# Substitutions in a minibinder against Acinetobacter isochorismatase

Target isochorismatase: MLYPMLKKIQFTPSQAKWQLSSTQSVLVLVGLQNLRMRAGIQDSDLMTHLIQISNKAKALDIPIVDLYGDDLIQGMQQLGEYASTHPQLIFAGQVTPMLKQILPHLQSVTEQICVIDDAIVLPNQEQHIQWIDNISAQGLHHMNSYSLTRLWNLSAPSEYVLSTKVLCLR

Starting 63-residue binder: RRPRTPAEDRRYREFTIAIAMALYSIQRDGLGEPTPAMREYMQDILDNFPQADIEEIARLLAQ

Co-folded model of the target and the binder:
Amino acid sequence: MLYPMLKKIQFTPSQAKWQLSSTQSVLVLVGLQNLRMRAGIQDSDLMTHLIQISNKAKALDIPIVDLYGDDLIQGMQQLGEYASTHPQLIFAGQVTPMLKQILPHLQSVTEQICVIDDAIVLPNQEQHIQWIDNISAQGLHHMNSYSLTRLWNLSAPSEYVLSTKVLCLR
Amino acid sequence: RRPRTPAEDRRYREFTIAIAMALYSIQRDGLGEPTPAMREYMQDILDNFPQADIEEIARLLAQ
């Protein structure tokens, strides 16, 4: 009896009623320094996607948090600060054991969590597929980097911000 | 910068507690001992948050 109810509930989170918005998003990059050392050798597509979403976030003034950077506590404090005003948490980078522990706890306070599935790193394709299936079953959203940047553009007043930045070049 | 609104402050407190519980889970699962900085951060949460939220963190720290 309990299993069918739980499976039905777990299926719908990717169809949640929130809409991605550039003004409500924070980009959380996990383990970026380790990713550069790893991806700089063998995974140019991953780095391309990470650079694309990072550059888009910068262009739209979307806050970026480096989780697992040089100071773990600072990164987590920044996440708490930004999440207070930007409840849409967009994750990319290395899928570490720490990230796997953080996500269920964040789900207790927000449903607006999304993972960029072509901008995450796992040891192999099998683990990548398994992890995406697992987080989907837990109610986390996922999308690719193209969809993310498209939806950010659609939701942003970016024409005015980009024009202002160009004018400020001189 | 500017002070948080009441809704932003509530979200800040909720996220901070969720992060503290995640840090405890990492320690419990053997991913590493909490650093002195982590223990100070968790202690700051205990010192600055409403009692109901604090009791859950204190229970986890006492393990």

The site was a largely hydrophobic surface formed by the target's helical stretches L72–T85 and P97–V109, together with strand residue L89. The binder laid its first helix across both stretches, while its second met target L72, I73 and Q77. All structures and binding effects here were computed, not measured.

## 1. I19L and L23V

In the binder's first helix, I19 touched target M76, while L23 had no consistent partner. Together, I19L and L23V greatly helped predicted binding, and this design became the running best.

The binder shifted, with L19 reaching target M76, I102 and L106, and V23 meeting M76. The pair probably seated the helix better, though neither substitution can be credited alone.

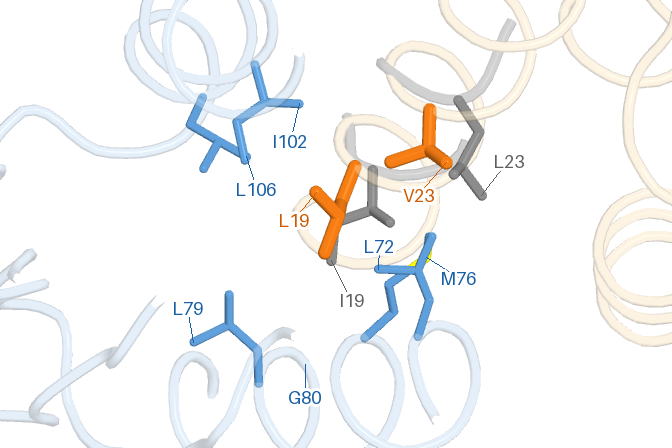
I19L and L23V near target M76, I102 and L106, with old side chains gray, new ones orange and target residues blue. Only one of the repeated predictions is pictured each time, with dashes for its possible hydrogen bonds; a bond that most other predictions lack is treated as absent in the text.

## 2. F15L and L19Y

Binder F15 lay against target L79, G80, A83, L89, L106 and V109, next to the patch covered by binder L19. With F15L and L19Y in place, modelled binding was far weaker than for the running best.

The pose moved, and L15 reached only target A83, V109 and T110, although Y19 added target L67 and L79. Losing the phenyl ring, burying a hydroxyl, or both could have been responsible.

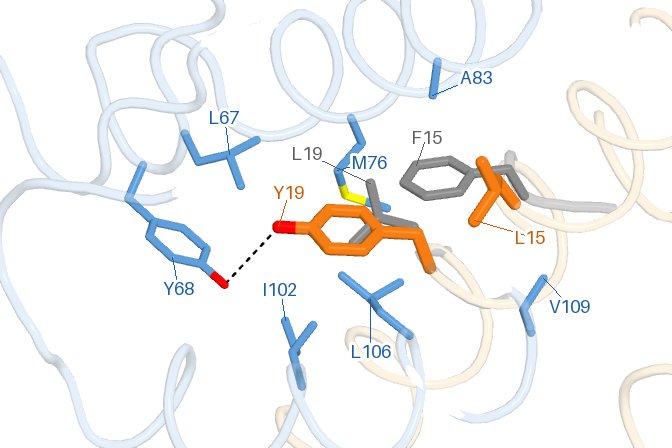
F15L and L19Y among target L67, M76, A83, I102, L106 and V109.

## 3. Y41K

Y41, on the binder's second helix, covered target I73, M76 and Q77. Predicted binding after Y41K was much weaker.

The lysine found no lasting partner, and the binder shifted. A flexible, charged chain was presumably a poor replacement for a ring on this mostly nonpolar patch.

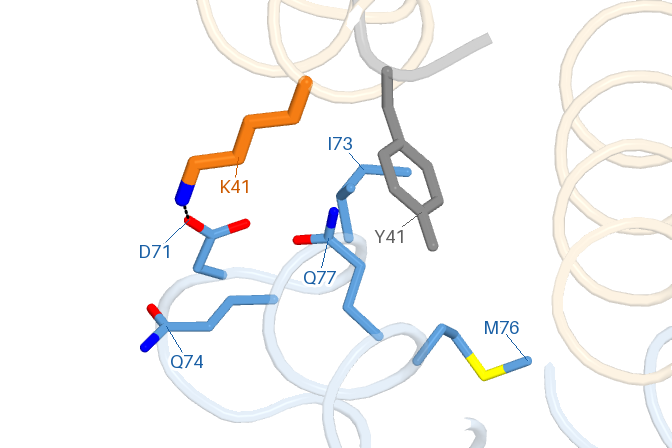
Y41K beside target I73, M76 and Q77.

## 4. Y41T

Y41T replaced the same ring, over target I73, M76 and Q77, with a small polar group. The calculation suggested that binding would be severely compromised.

No reliable pose emerged, so new contacts could not be read. Threonine may have been unable to cover the same surface.

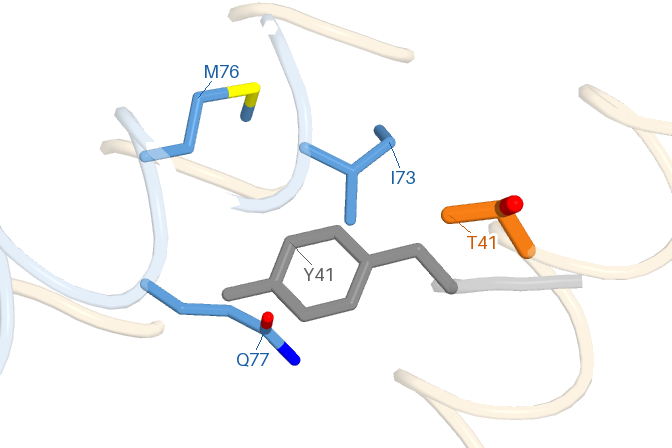
Y41T laid onto the earlier design's pose, near target I73, M76 and Q77.

## 5. V23I

Binder V23 rested on target M76, and V23I lengthened it by one carbon. Against the running best, this design was predicted to be far weaker.

I23 still touched target M76, and binder E14 picked up target V109. These contacts did not explain the loss.

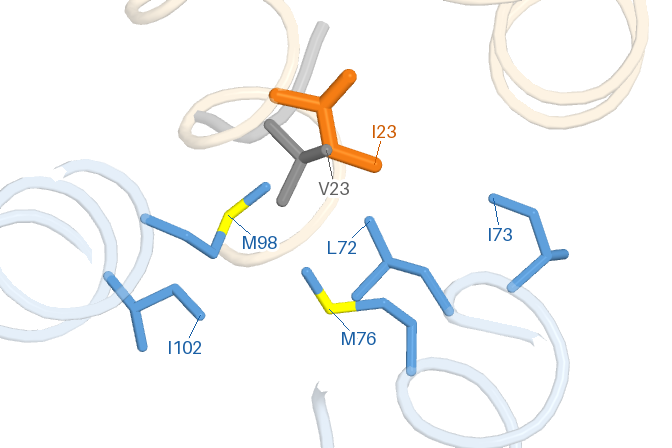
V23I near target L72, I73, M76, M98 and I102.

## 6. V23F

V23F put an aromatic ring where valine had met target M76. The resulting binder was modelled as about as tight as the running best, which kept V23.

F23 reached target L67, L72, M76, M98 and I102, but binder F15 lost target L79 and G80, so gains and losses may have cancelled. Size alone evidently could not account for the isoleucine result.

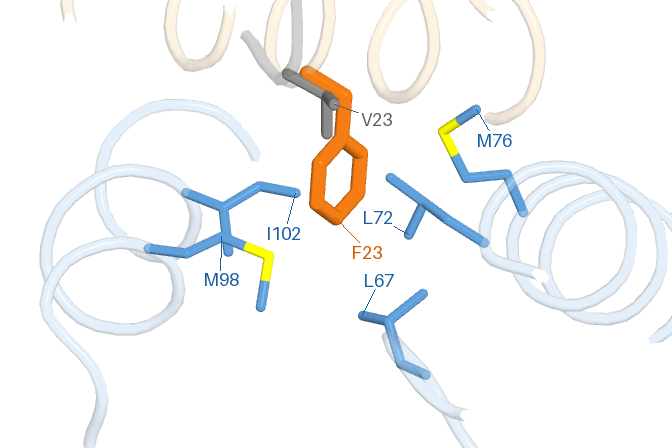
V23F among target L67, L72, M76, M98 and I102.

## 7. Y12I and L19P

Binder Y12 lay over target G80 and E81, and binder L19 against target M76, I102 and L106. Y12I with L19P badly hurt predicted binding.

The complex could not be modelled with confidence. Proline lacks the amide hydrogen needed in mid-helix and probably disrupted the first helix, though Y12I may have contributed.

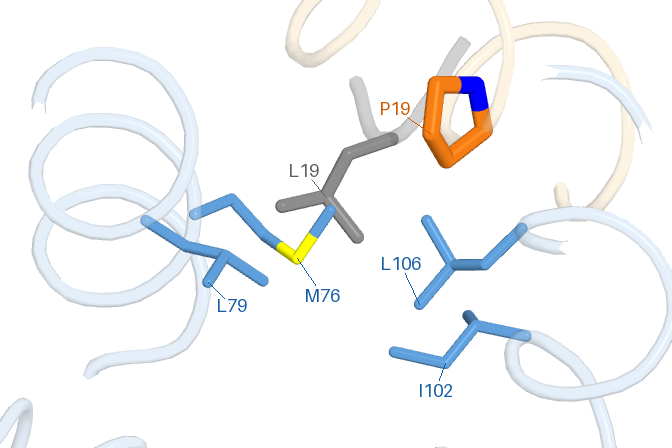
L19P near target M76, L79, I102 and L106.

## 8. Y41I

Y41I offered target I73, M76 and Q77 a branched aliphatic chain instead of tyrosine. With it in place, computed binding fell far below that of the running best.

Again there was no trustworthy pose. Hydrophobicity alone seemed insufficient at this position.

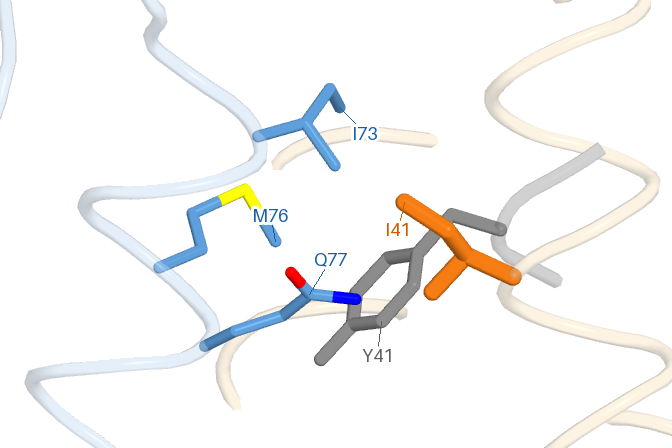
Y41I beside target I73, M76 and Q77.

## 9. G30L

G30, at the end of the binder's first helix, made no persistent target contact. Predicted binding after G30L was stronger, and this design became the running best.

L30 had no regular partner either, although binder L60 gained target S108. Leucine favors helices more than glycine does and may have steadied this end, but the contacts gave no direct explanation.

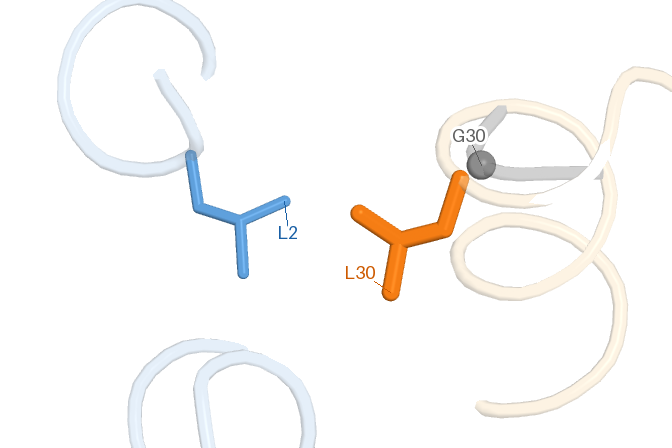
G30L with target L2.

## 10. L61F

L61, in the binder's third helix, leaned on target H105. L61F was expected to leave binding essentially untouched and was not kept.

Phenylalanine met the same histidine, suggesting that either hydrophobic side chain served.

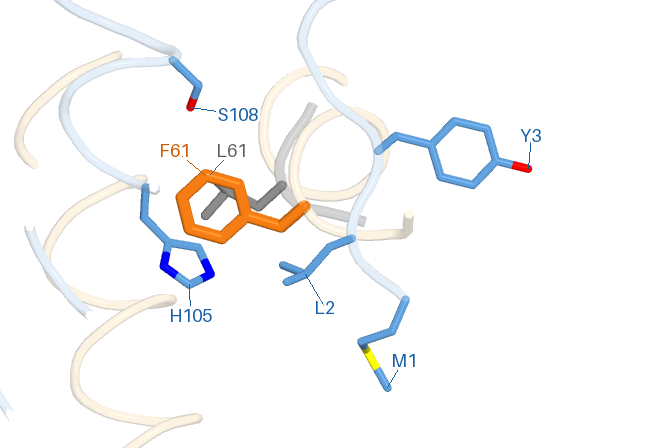
L61F near target M1, L2, Y3, H105 and S108.

## 11. Y41H

Y41H exchanged the tyrosine on target I73, M76 and Q77 for a smaller ring. Compared with the running best, it was computed to be roughly equivalent, and Y41 stayed.

Histidine held target I73 and Q77 but not M76. Set beside lysine, threonine and isoleucine, it suggested that a flat aromatic ring was what mattered.

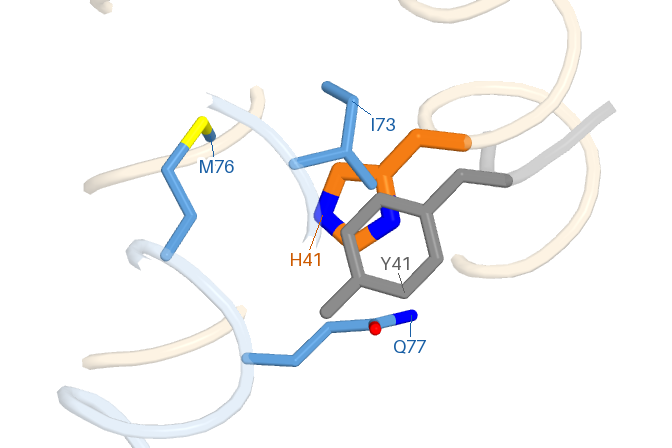
Y41H beside target I73, M76 and Q77.

## 12. I26A

I26A trimmed a side chain in the binder's first helix that touched target M98, Q101 and I102. The result was a tighter predicted binder, which became the running best.

A26 retained target M98 and Q101, and binder L30 now reached M98 too. A small, helix-favoring residue perhaps let its neighbor settle against the target.

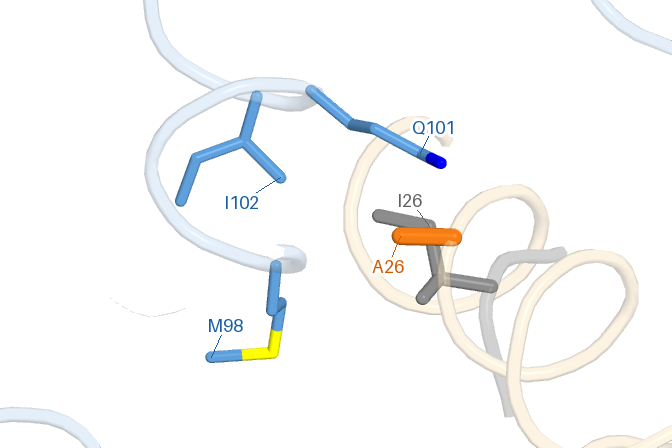
I26A facing target M98, Q101 and I102.

## 13. L19Y and M42Q

Binder L19 now sat against target M76, L79 and L106, while M42, in the binder's second helix, had no stable contact. L19Y with M42Q hurt modelled binding greatly.

Y19 hydrogen-bonded to the backbone of target L72 and Q42 touched target L2, but binder R4 lost its salt bridge to target E81. Both designs carrying Y19 fared poorly, hinting that tyrosine was too bulky or polar here, though it was never tested alone.

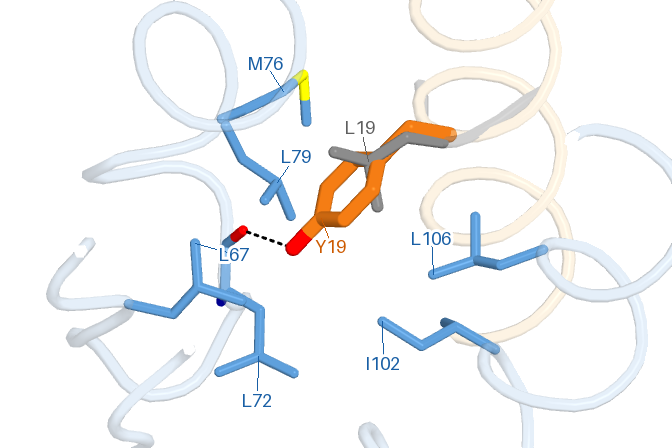
L19Y among target L67, L72, M76, L79, I102 and L106.

## 14. Y12S and Y24F

In the binder's first helix, Y12 covered target G80 and E81, and Y24 had no regular partner. With Y12S and Y24F in place, predicted binding was weaker than for the running best.

S12 hydrogen-bonded to the backbone of target G80 and touched S84, while binder F24 remained unengaged. The new bond probably did not repay the lost ring packing, although an effect of Y24F could not be excluded.

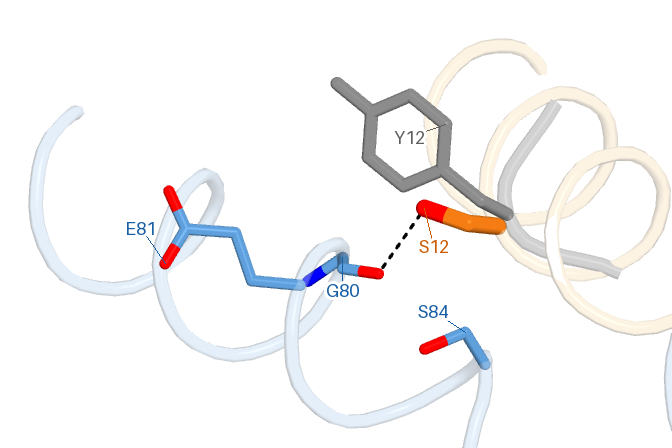
Y12S beside target G80, E81 and S84.

## 15. Q63S

The binder's last residue, Q63, had no settled target contact. Computed binding after Q63S was about the same, and glutamine stayed.

Serine formed a hydrogen bond to target K8, probably worth little at a flexible terminus where water competes.

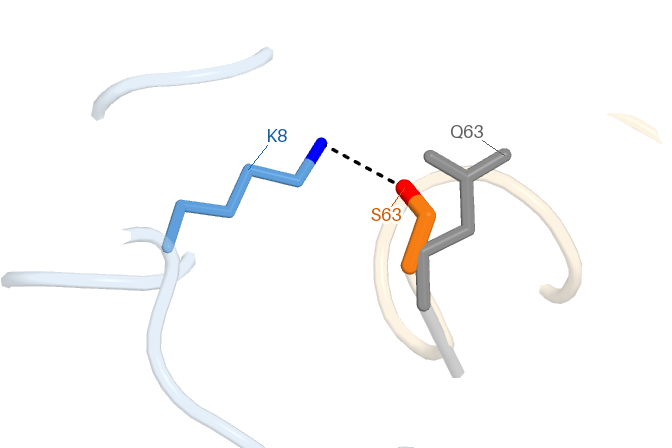
Q63S with target K8.

## 16. R28L and I54V

Neither R28 in the binder's first helix nor I54 in its third consistently touched the target. R28L with I54V was predicted to leave binding much as it was, and neither was kept.

L28 met target P4, apparently a peripheral contact, and V54 still had no partner.

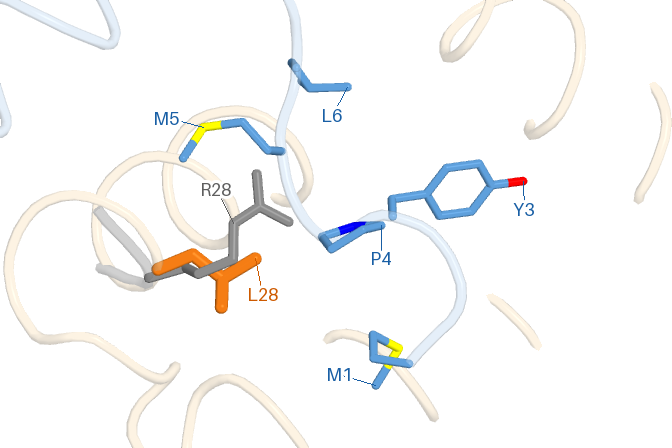
R28L near target M1, Y3, P4, M5 and L6.

## What the predictions favored

The best design overall was design 12, which carried I19L, L23V, I26A and G30L. Its interface was confidently modelled, and its predicted binding was far stronger than the start's.

Final sequence: RRPRTPAEDRRYREFTIALAMAVYSAQRDLLGEPTPAMREYMQDILDNFPQADIEEIARLLAQ

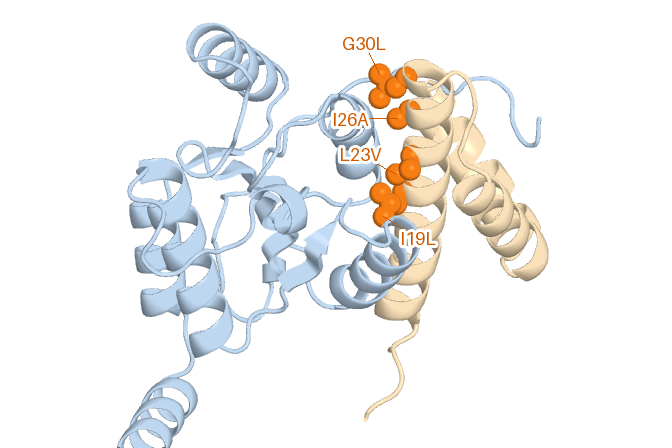
The final complex, with the target pale blue, the binder pale orange and side chains that differ from the start as orange spheres.

The predictions favored a hydrophobic helix face, with binder F15, L19 and V23 spanning the target surface around M76, L79, L89, I102 and L106. Farther along, they preferred a small alanine at binder position 26 and leucine at 30, against target M98 and Q101. Rings flanked this core: tyrosine or histidine at 41 over target I73 and Q77, and probably tyrosine at 12 over target G80 and E81. Binder R4 and R11 supplied polar contacts to target E81 and S84, though neither was varied.

The predictions argued against lysine, threonine or isoleucine at 41 and isoleucine at 23. From paired substitutions only, they also discouraged tyrosine or proline at 19 and removal of the rings at 12 and 15. Extra peripheral contacts brought no clear predicted gain, so fit on the central hydrophobic surface appeared to matter most.